# Fitting a nanobody to the loops and strands of XisI

One aspartate stands out on the XisI protein from Bacteroidota. It sits in a loop, and four residues of our starting nanobody form hydrogen bonds with it. Every structure and outcome here is computed by a prediction model, and none is measured.

The target sequence: MEKIKQYQQIIASTLKEYATSNVPGMEDEVLLDFENNHFQLVTVGWNDGKYLFLPLFHLDIKPDGKIWLMVNNTDVRIAEVLVTKGVPRMDIVLGFQPQAIREYSDYAAA

The starting nanobody: QVQLVESGGGLVQAGGSLRLSCAASGSDFDYIAMGWYRQAPGKQRELVAAITRKGNTNYADSVKGRFTISRDNAKNTVYLQMNSLKPGDTAVYYCNLLAFEDGRRYAYWGQGTQVTVSS

A model of the two together, with the target as the first chain:
């Protein structure tokens, strides 16, 4: 199995695990673009008359096969979840951080 | 920062009733929903019921017509009235709170309360 295809399945299953679709008026939508390697979990809808649109997670797989975490607007440590599912730390980049900060993390800088 | 305390579980005969309570304590916050999930041994946690701040509700199909979720707005407390209980309702019941704060969604969970329905 190709590494990129393995990471696609890990990301898709992870996003589905964290989607909730049970809040009245709201939906957690899993958006999977396997052709271009863009993956998102978004919550959207009307909560008690207030419109809410919030990307919860956004991940890209880059051509070199590394996973870039571009958005995490949750209290879930999703990079560590990916590690527990078999993604090496050096294949994960915290893309929401400036490159200088990434050099001090347990994940890849690029 | 948010603590959820469940109560009201126990042993009940099939056809009986129980009422679960979940009190949220901590700082006042803007939450999306509170609700109840359950997990039987060897099974995944599943939604039972959810309620929003204004009282909009959602129920799992397996409990519709038997369970009613309600909320005391003054106390940040939700209740689950469980009627016509069946042995298949046996599980640990967990309170859940989804909050929105500083552009992020937080999920808080209680420690759970056991509900056992005997035949």

Numbering runs sequentially along each chain, without an antibody scheme. The aspartate is target D48, held by CDR2, one of the nanobody's three binding loops. CDR1, CDR2 and the framework surround target N22, V23 and P24, while CDR3 meets several target leucines and the loop from N73 to D75.

Each step mutates the baseline, meaning the best nanobody so far.

## Around the target's V23 and D48 loops

Problem 1: What does I32->N + R105->L do?

Solution: The modelled interaction gets much weaker, and no reliable pose emerges. In the baseline, I32 rests against target V23 and R105 forms a salt bridge with target D28. The pair removes a hydrophobic side chain and a charge, and either could matter.

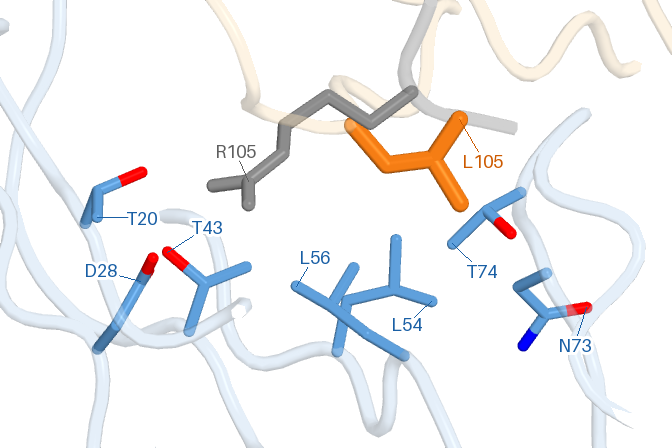
R105->L near target D28 and L56, with the old side chain gray, the new one orange and target residues blue. Here and below, any dashes link polar atoms that lie close in one sampled model; only those that persist from model to model count as bonds in the text.

Problem 2: How does L98->I + A107->S, both in CDR3, fare?

Solution: It brings a predicted gain and becomes the baseline. Leucine only grazes target V23, whereas isoleucine, which branches closer to the backbone, settles against it. Serine keeps the backbone hydrogen bond to target D75, and nanobody A50 now meets target P24. Closer packing is a plausible cause.

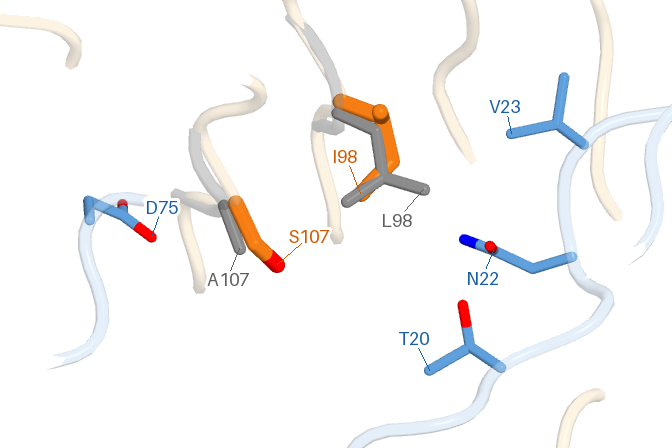
L98->I + A107->S with target V23 and D75.

Problem 3: What follows from T52->I + G103->N?

Solution: The predicted loss is large. Isoleucine still touches target P24 but lacks the hydroxyl that threonine offers target D48. Nanobody R53 and K54 lose their backbone bonds to that aspartate too, suggesting that this CDR2 network works as a unit. Position 103 stays at the margin of the interface.

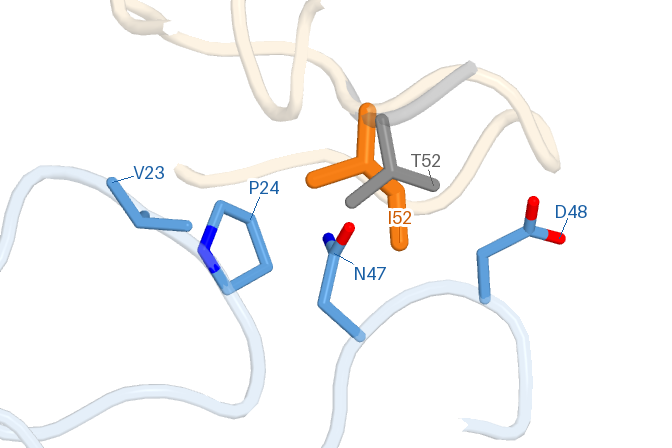
T52->I beside target P24 and D48.

Problem 4: What about I32->L + K54->G?

Solution: The pair is predicted to stabilize the complex and is carried forward. Leucine keeps CDR1 against target V23 and N47, with a backbone hydrogen bond to N47 that the previous baseline lacks. Glycine gives up lysine's packing against target D48 but retains the backbone bond, so the long side chain appears dispensable.

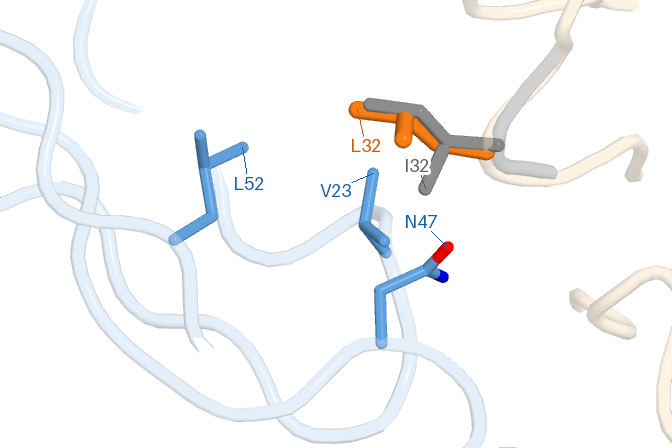
I32->L among target V23, N47 and L52.

Problem 5: What happens when L32->I + I98->L restores two starting residues?

Solution: The modelled interaction weakens, so the baseline keeps L32 and I98. Position 32 stops packing against target N47, and position 98 goes from lying against target N22 and V23 to merely brushing V23. Because these side chains are isomers, shape probably explains the difference.

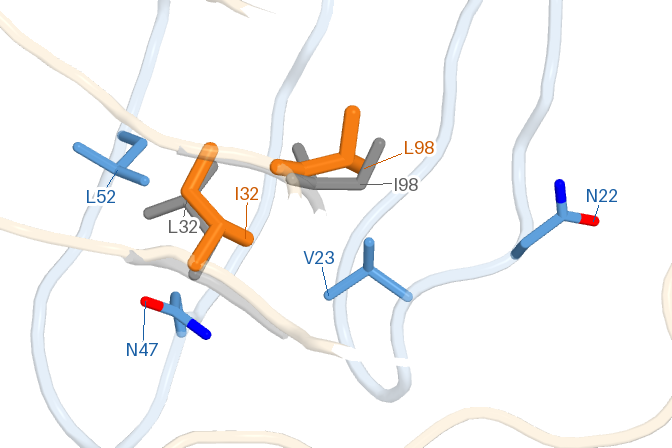
L32->I + I98->L with target N22, V23 and N47.

Problem 6: Where does Y31->D + A50->I lead?

Solution: To a predicted gain and a new baseline. In CDR2, alanine's contact with target P24 gives way to isoleucine's with N22 and V23, while other contacts along this loop come and go. Position 31 has no lasting contact either way. The larger residue at 50 may fill space better, though its effect is not isolated.

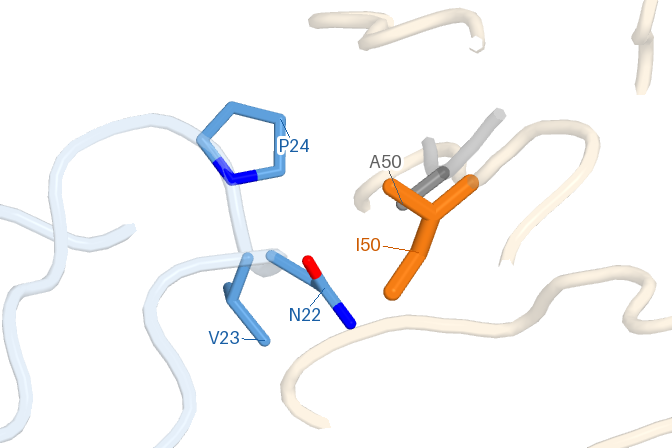
A50->I against target N22, V23 and P24.

## CDR3 and the target's N73 to D75 loop

Problem 7: What is the effect of T57->F + R105->D?

Solution: It is predicted to destabilize the complex severely, leaving no dependable pose. T57 hardly reaches the target, but R105 pairs with target D28. Aspartate would put a like charge nearby and might be repelled.

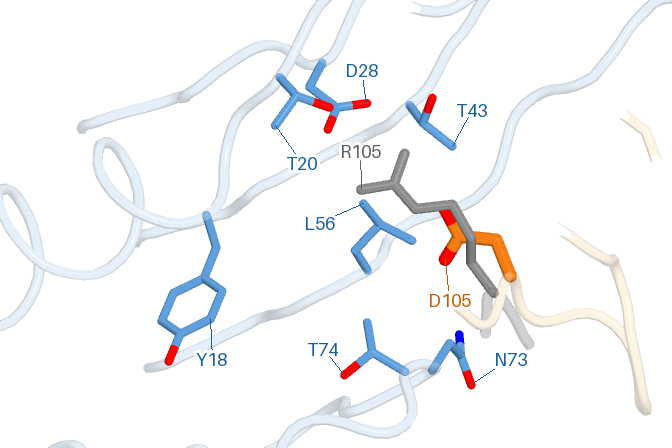
R105->D laid onto the baseline pose, near target D28 and L56.

Problem 8: How does CDR3 take G103->E + R104->T?

Solution: The modelled interaction is far weaker, and the nanobody cannot be placed with confidence. Baseline R104 lies against target N73 and hydrogen-bonds to the backbone of T74. Threonine may be too short to do both, and replacing glycine may restrict the loop.

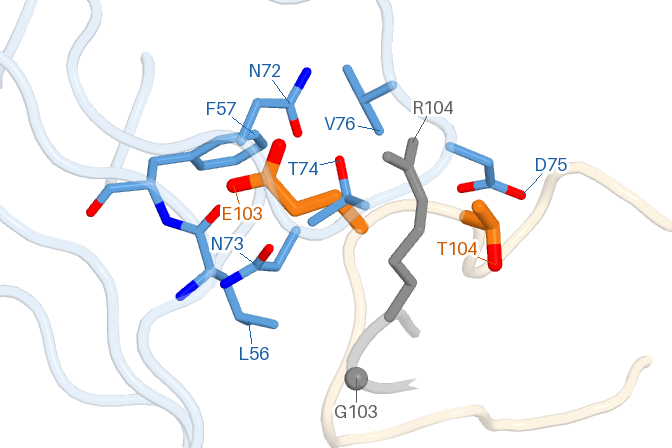
G103->E + R104->T overlaid on the baseline pose, by target N73, T74 and D75.

Problem 9: And G103->H + R105->E?

Solution: A large predicted loss results, with no trustworthy pose. Glutamate cannot replace arginine's salt bridge to target D28, and histidine adds bulk where glycine skims target L54 and N73. Either may contribute.

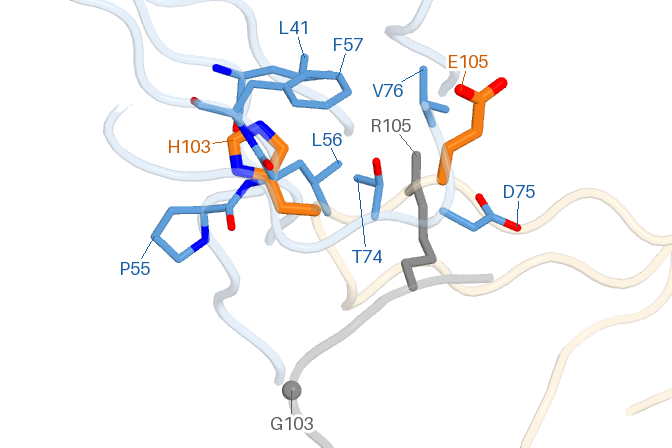
G103->H + R105->E on the baseline pose, with target L56, F57 and D75.

Problem 10: What comes of G54->H + R104->G?

Solution: Predicted binding falls sharply, and the pose is uncertain. Glycine at 104 has no side chain to reach target N73 or T74. Histidine at 54 might also disturb the CDR2 backbone beside target D48.

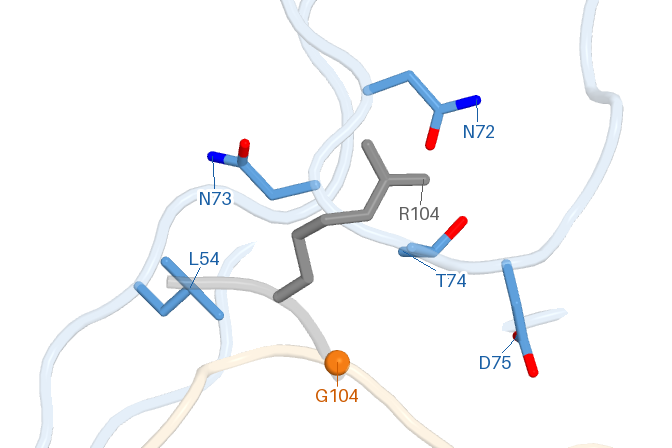
R104->G placed on the baseline pose, beside target N73 and T74.

Problem 11: How do two asparagines, R53->N + R104->N, compare?

Solution: They weaken the modelled interaction. Position 53 keeps its backbone bond to target D48. Position 104 still touches target N73 but loses the hydrogen bond to T74, which suggests that arginine's reach is useful. Two positive charges also disappear.

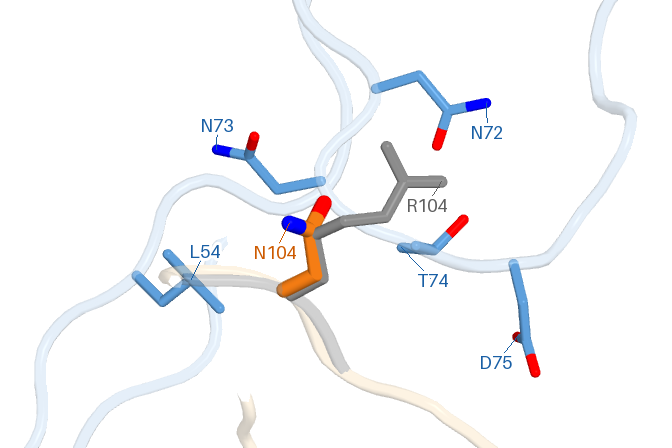
R104->N with target N73 and T74.

## Beside target T20 and V23

Problem 12: What does extra bulk from A33->L + T52->Y do?

Solution: It produces a large predicted loss. Position 33 loses contact with target V23, and tyrosine moves onto that valine, abandoning threonine's contacts with target P24 and D48. The framework lets go of target N22. Despite a new salt bridge from nanobody D30 to target K50, the rearranged interface seems to fit poorly.

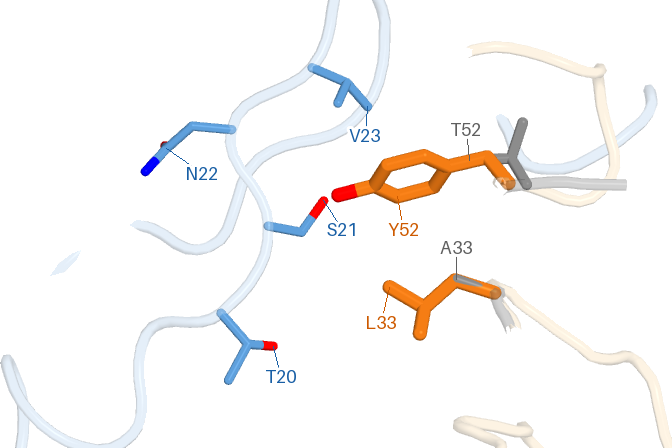
A33->L + T52->Y near target N22 and V23, with the old nanobody laid onto the new pose.

Problem 13: How does I98->L + S107->Y turn out?

Solution: The modelled interaction gets weaker. Tyrosine keeps the backbone bond to target D75 and adds a hydrogen bond to target T20, while both residues at 98 only graze target V23 in this comparison. The contacts do not explain the loss.

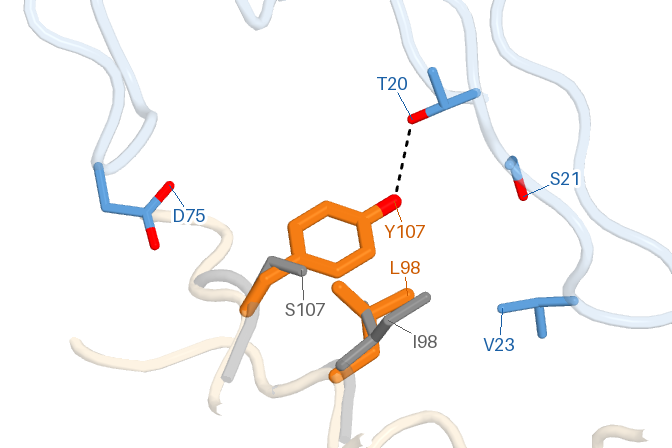
I98->L + S107->Y with target T20, V23 and D75.

## CDR3 and the target's strands

Problem 14: What happens with G103->A + Y106->H?

Solution: The complex is predicted to be much less stable, with no convincing pose. Histidine offers a smaller ring where tyrosine leans on target D75. Even alanine could also strain a turn suited to glycine, and this step cannot separate the two.

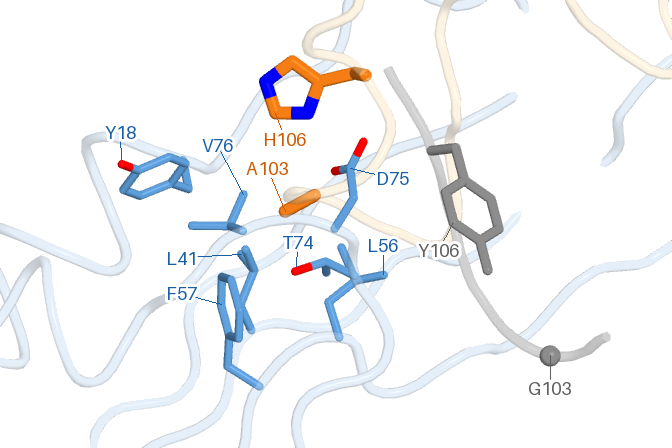
G103->A + Y106->H superposed on the baseline pose, near target L56 and D75.

Problem 15: What does R53->D + R104->P bring?

Solution: It brings a steep predicted loss and an unresolved pose. Proline constrains the backbone and cannot supply arginine's hydrogen bond to target T74. Aspartate at 53 may be unwelcome so close to target D48.

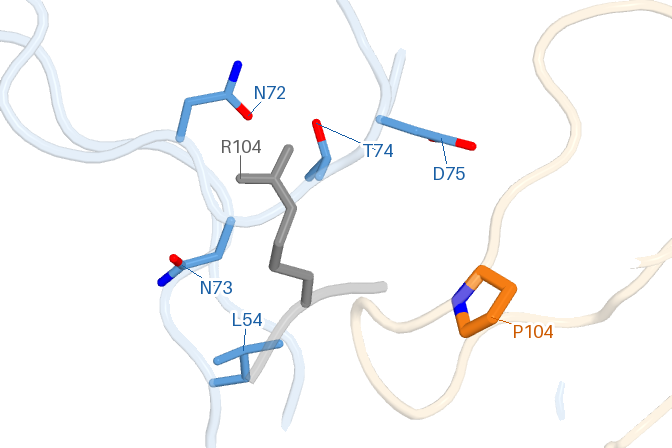
R104->P on the baseline pose, by target N73 and T74.

Problem 16: How about N56->L + R105->Y?

Solution: The modelled interaction weakens greatly, and no pose is reliable. Leucine lacks the amide with which nanobody N56 bonds to target D48. Tyrosine puts a rigid, neutral ring where arginine meets target D28 and L56, so both regions may suffer.

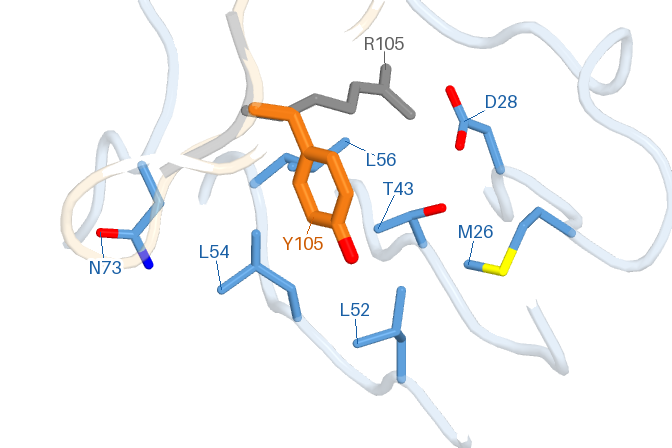
R105->Y laid onto the baseline pose, among target D28, L54 and L56.

Problem 17: Where does D30->S + R105->I leave the design?

Solution: Predicted binding is about the same, and the baseline stays. Position 30 loses only a faint contact with target K50. Isoleucine gives up the salt bridge but nestles against target L54 and L56, preserving the backbone pairing with N73 and D75. Hydrophobic packing can apparently stand in for the charge. The loss in step 1 may therefore reflect leucine's shape or its partner mutation.

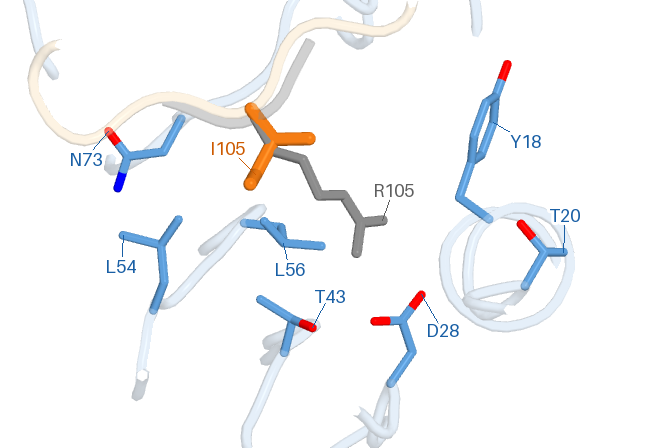
R105->I with target D28, L54 and L56.

Problem 18: What changes with T57->A + F100->Y?

Solution: The modelled interaction holds roughly level, and neither mutation is kept. Tyrosine covers target L52 and L54 as phenylalanine does, suggesting that either ring serves. Position 57 remains barely within reach of target P24.

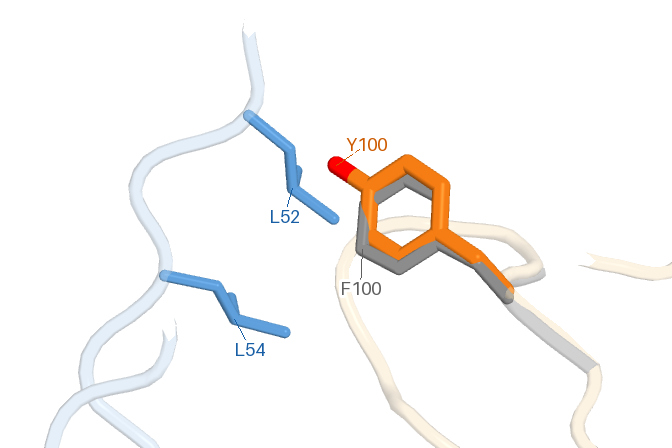
F100->Y against target L52 and L54.

Problem 19: What results from D30->H + R105->A?

Solution: The predicted loss is large, with no secure pose. Baseline D30 only brushes target K50, so position 105 is the likelier cause. Alanine offers neither arginine's charge for target D28 nor isoleucine's bulk for the leucines.

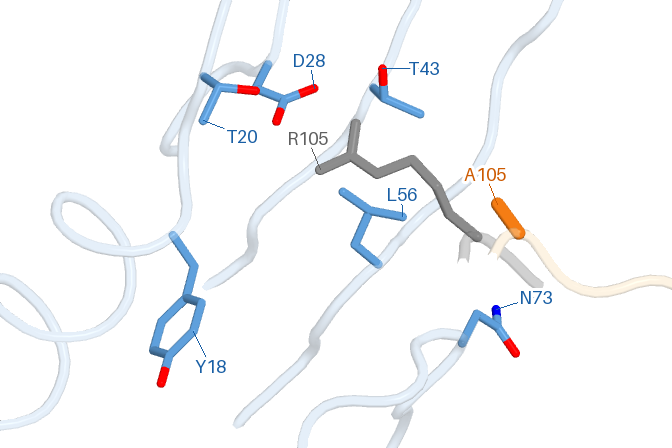
R105->A overlaid on the baseline pose, near target D28 and L56.

## The whole interface

The best design comes from step 6 and is predicted to bind far more strongly than the start. It carries Y31->D + I32->L + A50->I + K54->G + L98->I + A107->S.

Its sequence: QVQLVESGGGLVQAGGSLRLSCAASGSDFDDLAMGWYRQAPGKQRELVAIITRGGNTNYADSVKGRFTISRDNAKNTVYLQMNSLKPGDTAVYYCNLIAFEDGRRYSYWGQGTQVTVSS

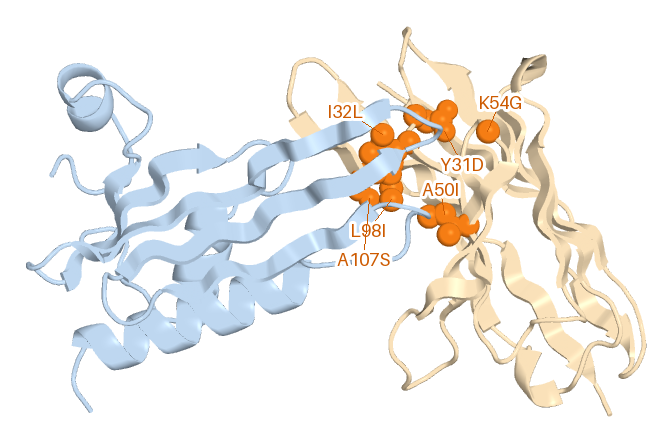
The final complex, with the target pale blue, the nanobody pale orange and side chains that differ from the start as orange spheres.

Around target N22, V23, P24 and N47, the predictions favor well-fitted aliphatic side chains: nanobody L32, I50 and I98, alongside a small A33. Around target D48, they favor small polar donors at nanobody T52 and N56, supported by backbone bonds from positions 53 and 54.

In CDR3, they favor an aromatic ring at 100 over the target's leucines, arginine at 104, and backbone hydrogen bonds from 105 and 107 to the target's N73 to D75 loop. Position 105 can take arginine for the salt bridge or isoleucine for packing.

The predictions argue against bulk at nanobody positions 33 and 52, acidic or tiny residues at 105, and replacing G103, R104 or Y106. Because every mutation comes with a partner, these warnings are firmest where several steps agree, at positions 103 to 105.